# Fitting a minibinder to a Methanosarcinaceae acyl-CoA synthetase

A tryptophan stood out at this site, its broad ring lying against phenylalanines from the binder's first helix. It belonged to the target, an acyl-coenzyme A synthetase/AMP-(fatty) acid ligase from Methanosarcinaceae, possibly represented here by just one domain.

Target sequence: MTSLLSQFVSKTDFESYEDFQENFKILVPENFNFAYDVVDAYARNFPEKLAMIWCDDFGNERIFTFKDLKYYSDKAANFFVKHGIGKGDYVMLTLKSRYDFWFCILGLHKLGAIAVPATHMLKTRDIVYRIERAGLKMIVCIAEDDVPEQVDEAHAECGDVPLKKSQGRRRSPGRLD

Starting minibinder, 76 residues: SFLAFAFFTGLNLAKQFGNTDDYAEFFGLLLWANQLKKKGKKEEYEETKKEIKEKIKKFDNFFKDFVQEIYDYFFS

This is the structural model for those sequences.
Amino acid sequence: MTSLLSQFVSKTDFESYEDFQENFKILVPENFNFAYDVVDAYARNFPEKLAMIWCDDFGNERIFTFKDLKYYSDKAANFFVKHGIGKGDYVMLTLKSRYDFWFCILGLHKLGAIAVPATHMLKTRDIVYRIERAGLKMIVCIAEDDVPEQVDEAHAECGDVPLKKSQGRRRSPGRLD
Amino acid sequence: SFLAFAFFTGLNLAKQFGNTDDYAEFFGLLLWANQLKKKGKKEEYEETKKEIKEKIKKFDNFFKDFVQEIYDYFFS
């Protein structure tokens, strides 16, 4: 886990708080793209390497290799392009433990679009603020609880209405549709 | 893998709002807290958690929710 991050930070183990304050630095190259430079690179060189294990509270489990991450993030990127999302565009994503939102994040990274993660517990006022503050082009929201209704109420209050897309089914958590 | 996703997603977003240095301090403190926990330094660990909470308050409201969710996940 931390071995991947060790490539992008000066050090990960410190002798003291002072050592941490003086010597911790981020070493990420200019124009670095995590989706292309890490995920897809691993997919080319180590396609069957385990990249992600997803579980829910009911014992369901999905296991993804780097080949899988490349495949699904490419599909997500194509979905976003199909709906007019490109470089510099802001897309809000409801954060909940669904693996398809990780693929959406990677897809947006591939396009140079900006993922705006948001809790599924946002209220109408919070959503309006984000639409106006960031100029959201799209909202990808979870189809659970009252999230779609909160987004609809926010859209009614805003002059410019981002494209709304819902994911999941109200009956079956963990399913991508 | 969550830490890697969170780190790079947050770094990309921080660049858009000019918060890169503040985000680096935030994430570095998470790593420092993890080290303190592994070494059994409970008092320093709890002090570091409080310091992180205070730094979250200084982020722009838009970015604050994102770093708060990372905090909640990391310390759950």

Every structure and verdict here came from a prediction of the interface, with nothing measured. Each round made one or more swaps in the template, meaning the best binder design up to that point.

## The first helix and the loop before helix 4

Round 1 tried L13I, and the variant was predicted to be about as good a binder as the template. On helix 1, the leucine had only grazed target I114, A115 and P117, whereas isoleucine settled against P117. That closer fit brought no evident benefit, and the leucine stayed.

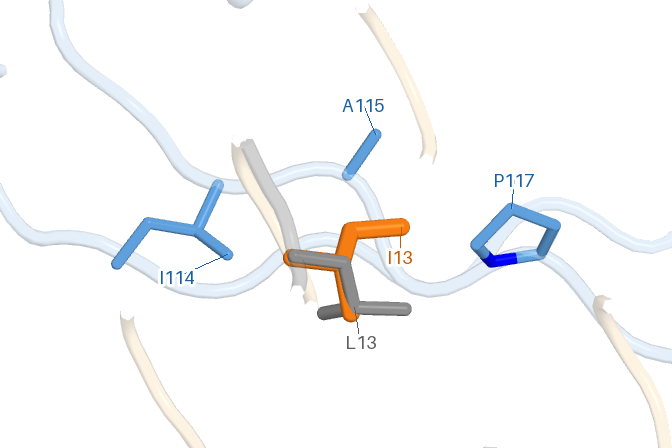
Binder swap L13I, with the old side chain in gray, the new one in orange, and target I114, A115 and P117 in blue. In every panel, a dashed line is a polar contact in that particular model; some don't hold up in repeat predictions, and the text doesn't count them.

With N61I/E69M in round 2, the binder was expected to hold the target more avidly. The loop asparagine had skimmed target Y129, while isoleucine rested against Y129 and R130. On helix 4, a glutamate with no steady partner became a methionine reaching target L95 and W102, and helix 1 also gained packing. Burying more nonpolar surface probably helped, though neither swap was tested alone. Both entered the template.

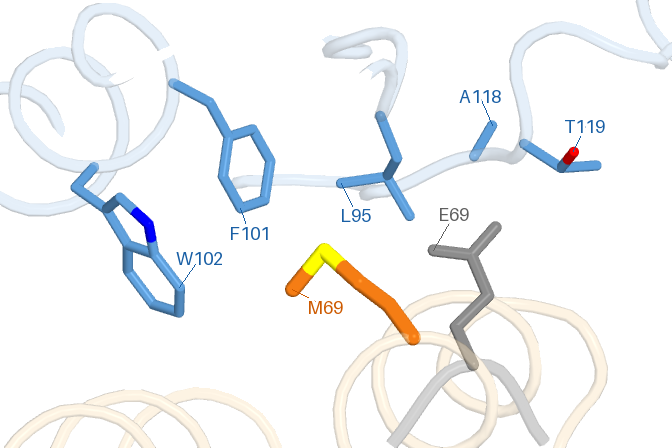
Binder swap E69M beside target L95, F101, W102, A118 and T119.

Following T9A/N12Q in round 3, predicted binding was essentially unaltered. On helix 1, the threonine had leaned on target F34 and W102, while alanine only brushed W102, I105 and H109. Glutamine kept the asparagine's packing against target H109 but lost the hydrogen bond to it. Those lost contacts appeared dispensable, but neither swap was kept.

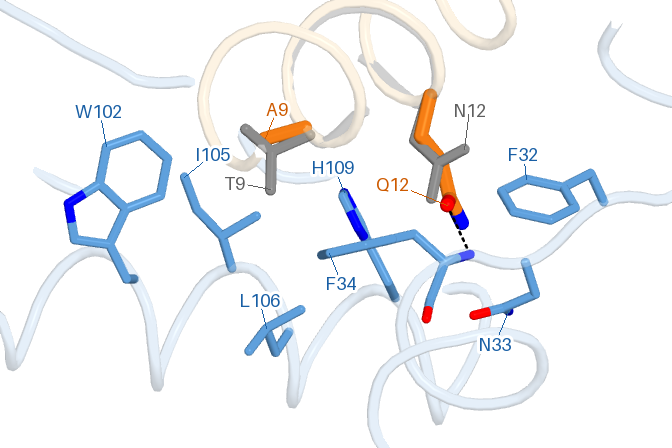
Binder swaps T9A/N12Q with target residues including F34, W102, I105 and H109.

Round 4's F7Y/F62H variant had an estimated affinity below the template's and was dropped. Binder F7, on helix 1, had nestled against target L5, V9 and I26, and binder F62, in the loop, against target V116, R130, R133 and A134. The variant could not be placed reliably, leaving its contacts unknown. Both swaps added polar atoms to nonpolar packing surfaces, a plausible cost at either site.

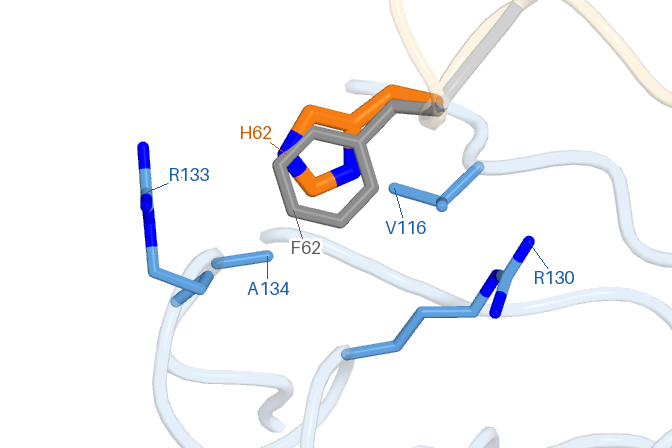
Binder swap F62H among target V116, R130, R133 and A134.

Once A6V/L11E was introduced in round 5, the modelled interaction persisted much as before. On helix 1, valine just reached target W102, where alanine had made no steady contact. Glutamate kept the leucine's contact with target V28 but let go of I26. Its carbon stem may have stood in for part of the leucine. The template did not change.

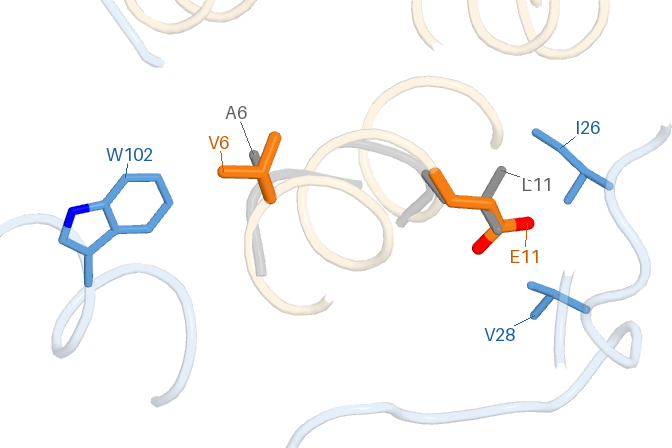
Binder swaps A6V/L11E near target I26, V28 and W102.

## The second helix and the surrounding contacts

Round 6 made W32E/Q35I, and the binder was predicted to be looser than the template. On helix 2, the tryptophan had covered target F14, S16 and Y17, while the glutamine had hydrogen-bonded to target D13 and the backbone of F14. No trustworthy arrangement emerged for the variant, which was discarded. Removing either the aromatic surface or the bonding amide could have been responsible.

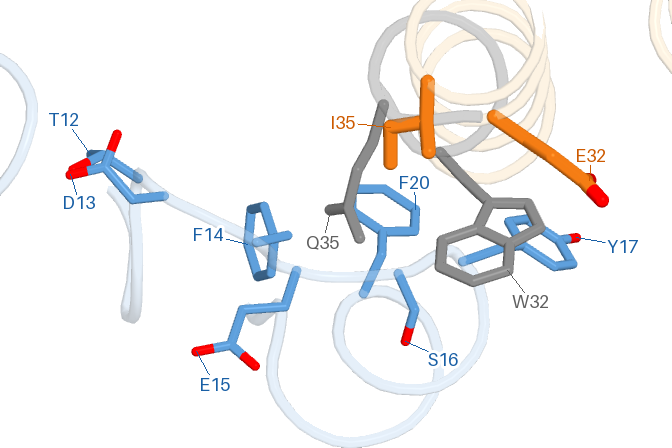
Binder swaps W32E/Q35I with target residues including D13, F14, S16 and Y17.

In round 7, L11F/L13K was computed to be a worse binder than the template and was set aside. On helix 1, binder L11 had touched target I26 and V28, and binder L13 had by now been lying against target H109, A115 and P117. The variant's geometry was uncertain, so crowding by the ring and burial of the lysine's charge remained only possible explanations.

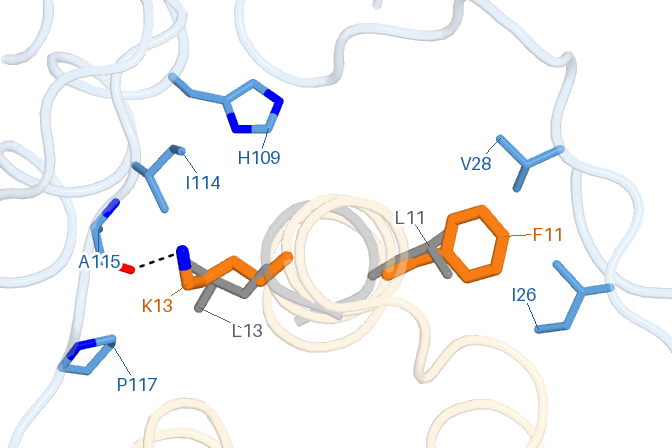
Binder swaps L11F/L13K with target I26, V28, H109, I114, A115 and P117.

With K15I/E51L in round 8, the binder was expected to hold the target about as before. On helix 1, isoleucine traded the lysine's glancing contacts with target P29, N31 and F32 for packing against V28. On helix 3, leucine sat more fully against target Y17 than glutamate had. Extra nonpolar contact was apparently not enough here, and neither swap was retained.

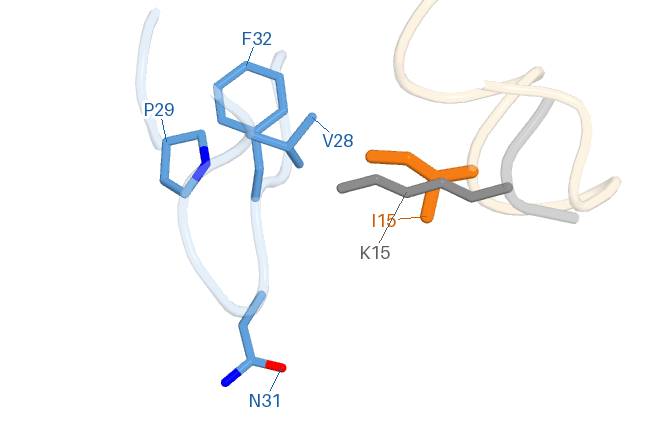
Binder swap K15I near target V28, P29, N31 and F32.

Following G28I/D65M in round 9, predicted binding was sharply reduced. The glycine on helix 2 had lain just within reach of target F20 and F24. The aspartate on helix 4 had rested against target A118 and T119, hydrogen-bonded to the T119 backbone and formed a salt bridge with R130. The variant had no dependable placement, but methionine could not supply those polar links, and isoleucine may have been too bulky for the glycine's space. Both were rejected.

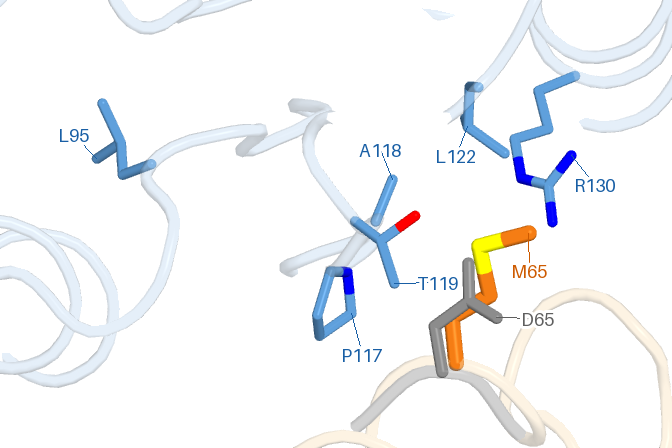
Binder swap D65M with target residues including A118, T119 and R130.

The affinity of round 10's L11N/F27E variant was estimated to be lower than that of the template, which stayed in place. Binder L11 had met target I26 and V28, and binder F27, on helix 2, had covered target L5. The new contacts could not be resolved. Since position 11 had accepted glutamate earlier, suspicion fell more on the charge near target L5, although the pairing left that unproven.

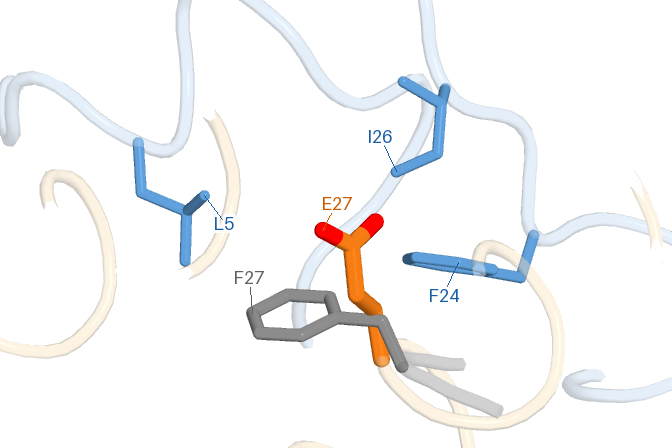
Binder swap F27E beside target L5, F24 and I26.

## The target's backbone and arginine patch

Once A24Q/F62L went in at round 11, the modelled interaction strengthened. On helix 2, alanine had touched only target I26, whereas glutamine stretched along F24, K25 and I26 and hydrogen-bonded to the I26 backbone. In the loop, leucine kept the phenylalanine's partners, target V116, R130, R133 and A134. The new bond was an appealing explanation, but leucine may also have fitted better. Both swaps were carried forward.

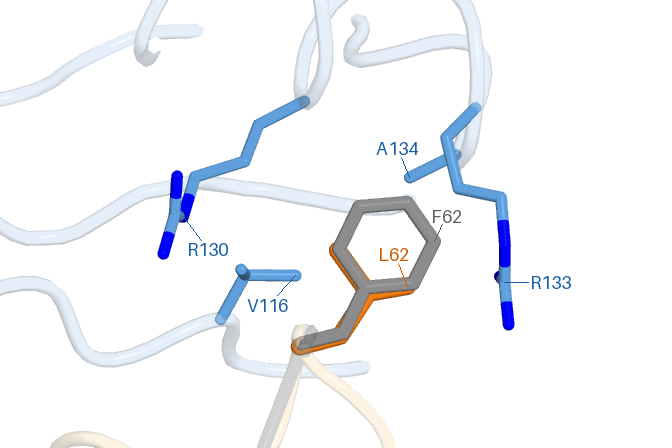
Binder swap F62L among target V116, R130, R133 and A134.

Round 12 brought T20F/W32Y, and the prediction was a tighter binder than the template. On helix 2, a threonine with no lasting contact became a phenylalanine lying against target I26. Tyrosine preserved the tryptophan's packing with target F14, S16 and Y17 and added a hydrogen bond to the Y17 backbone. Either addition could have helped, and the pair joined the template.

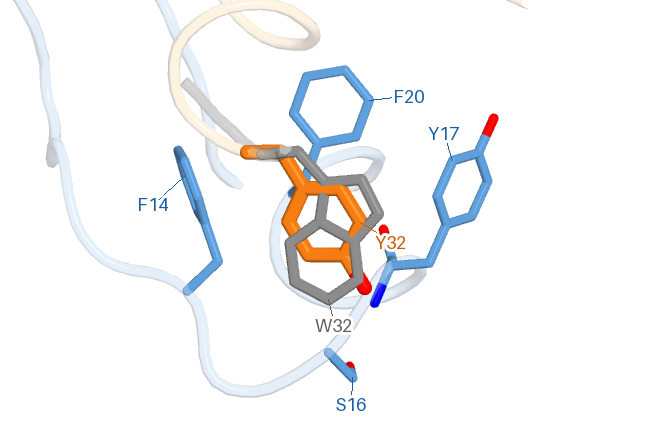
Binder swap W32Y beside target F14, S16, Y17 and F20.

In round 13, F17L/D65R was predicted to be a worse binder than the template. On helix 1, phenylalanine had pressed against target I114, but leucine only skimmed Y90 and I114. Arginine lay along target P117, A118 and T119 without the aspartate's backbone hydrogen bond or its salt bridge to R130. Together with round 9, this suggested that the acid mattered, although each test included another swap. Neither change was kept.

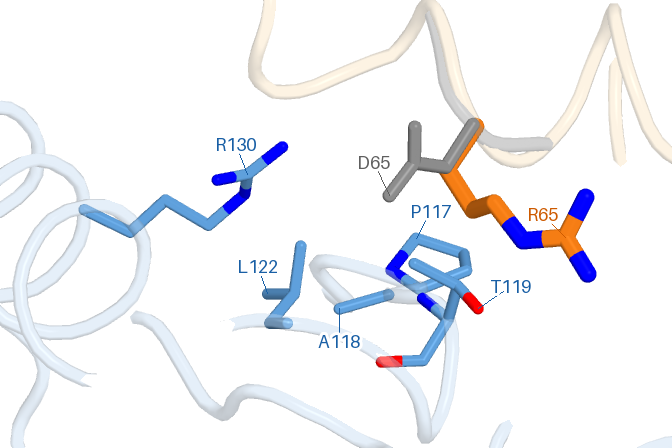
Binder swap D65R with target P117, A118, T119, L122 and R130.

With Y32L/L62Y in round 14, the binder was expected to hold the target far less avidly. Leucine at position 32 touched target F14, Y17 and F20 but lost S16 and the bond to the Y17 backbone. Tyrosine at 62 gained a hydrogen bond to the backbone of target A134 but lost contact with R130. The salt bridge from binder D60 to target R133 also disappeared, as did the bond from binder K15 to the backbone of target P29. These losses presumably outweighed the gain, and the variant was dropped.

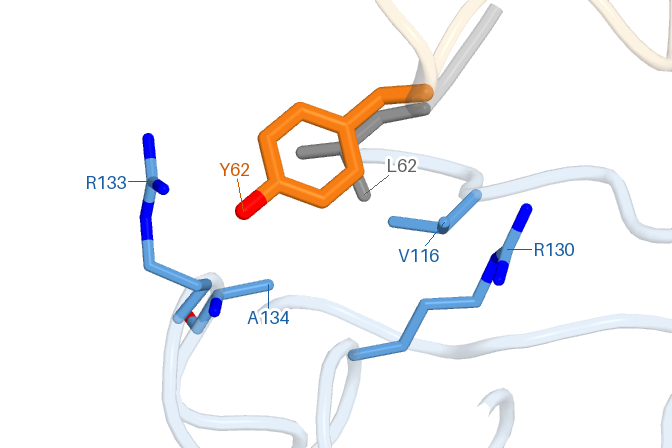
Binder swap L62Y among target V116, R130, R133 and A134.

## Along the first helix

Following F17Y in round 15, predicted binding was enhanced. The ring kept its contact with target I114 and now also met Y90, and the tyrosine hydrogen-bonded to the backbone of target A115. As a lone swap, it could take the credit, most likely because its hydroxyl found a partner without sacrificing aromatic packing. It became part of the template.

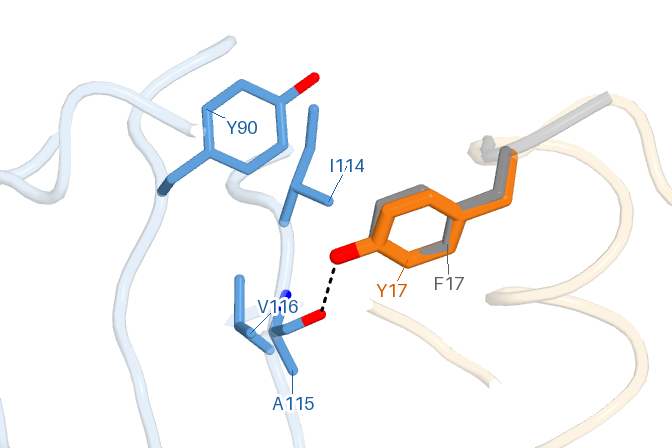
Binder swap F17Y beside target Y90, I114, A115 and V116.

Round 16's A4L variant had an estimated affinity close to the template's. Near the start of helix 1, alanine had grazed target M1, while leucine reached target L4. Packing elsewhere was both gained and lost, perhaps cancelling out, and the alanine stayed.

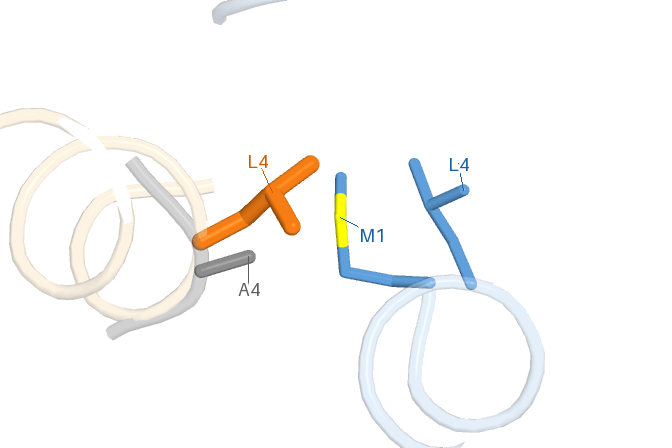
Binder swap A4L near target M1 and L4.

## What this target wanted from a binder

The best design was the one from round 15. It carried F17Y/T20F/A24Q/W32Y/N61I/F62L/E69M, had a confidently modelled interface and was predicted to bind far better than the start.

Final sequence: SFLAFAFFTGLNLAKQYGNFDDYQEFFGLLLYANQLKKKGKKEEYEETKKEIKEKIKKFDILFKDFVQMIYDYFFS

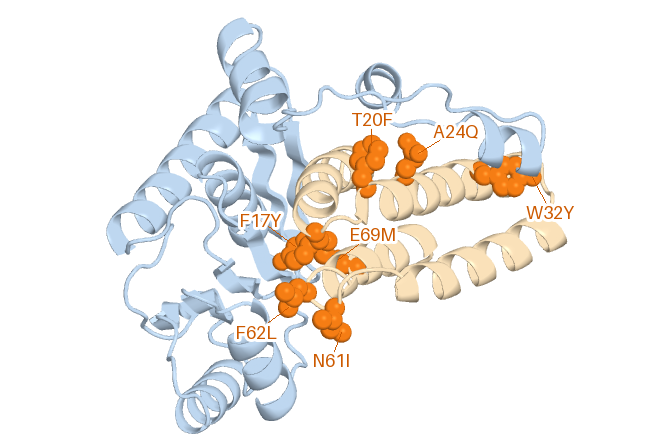
The whole final complex, with the target in pale blue, the binder in pale orange and the side chains that differ from the start as orange spheres.

The predictions favored a broad nonpolar face. Binder F2, F5, F66 and M69 gathered around target W102, while binder F7 and F8 met the target's N-terminal helix. Binder F20 covered target I26, and binder I61 lay on target Y129. Several of these positions were never varied, so their importance was inferred from contacts alone.

Around that face, the predictions favored side chains that both packed and hydrogen-bonded to target backbone: tyrosine at binder positions 17 and 32, and glutamine at 24 and 35. Near target R130 and R133, they favored aspartates at binder positions 60 and 65, with a nonpolar residue such as leucine at 62.

Changes to avoid, all judged from paired swaps, included replacing binder D65, removing the aromatic ring at 32, putting histidine or tyrosine at 62, adding bulk at 28 and placing charge at 13 or 27. Simply making binder positions 4, 6, 15 or 51 more hydrophobic brought no predicted gain.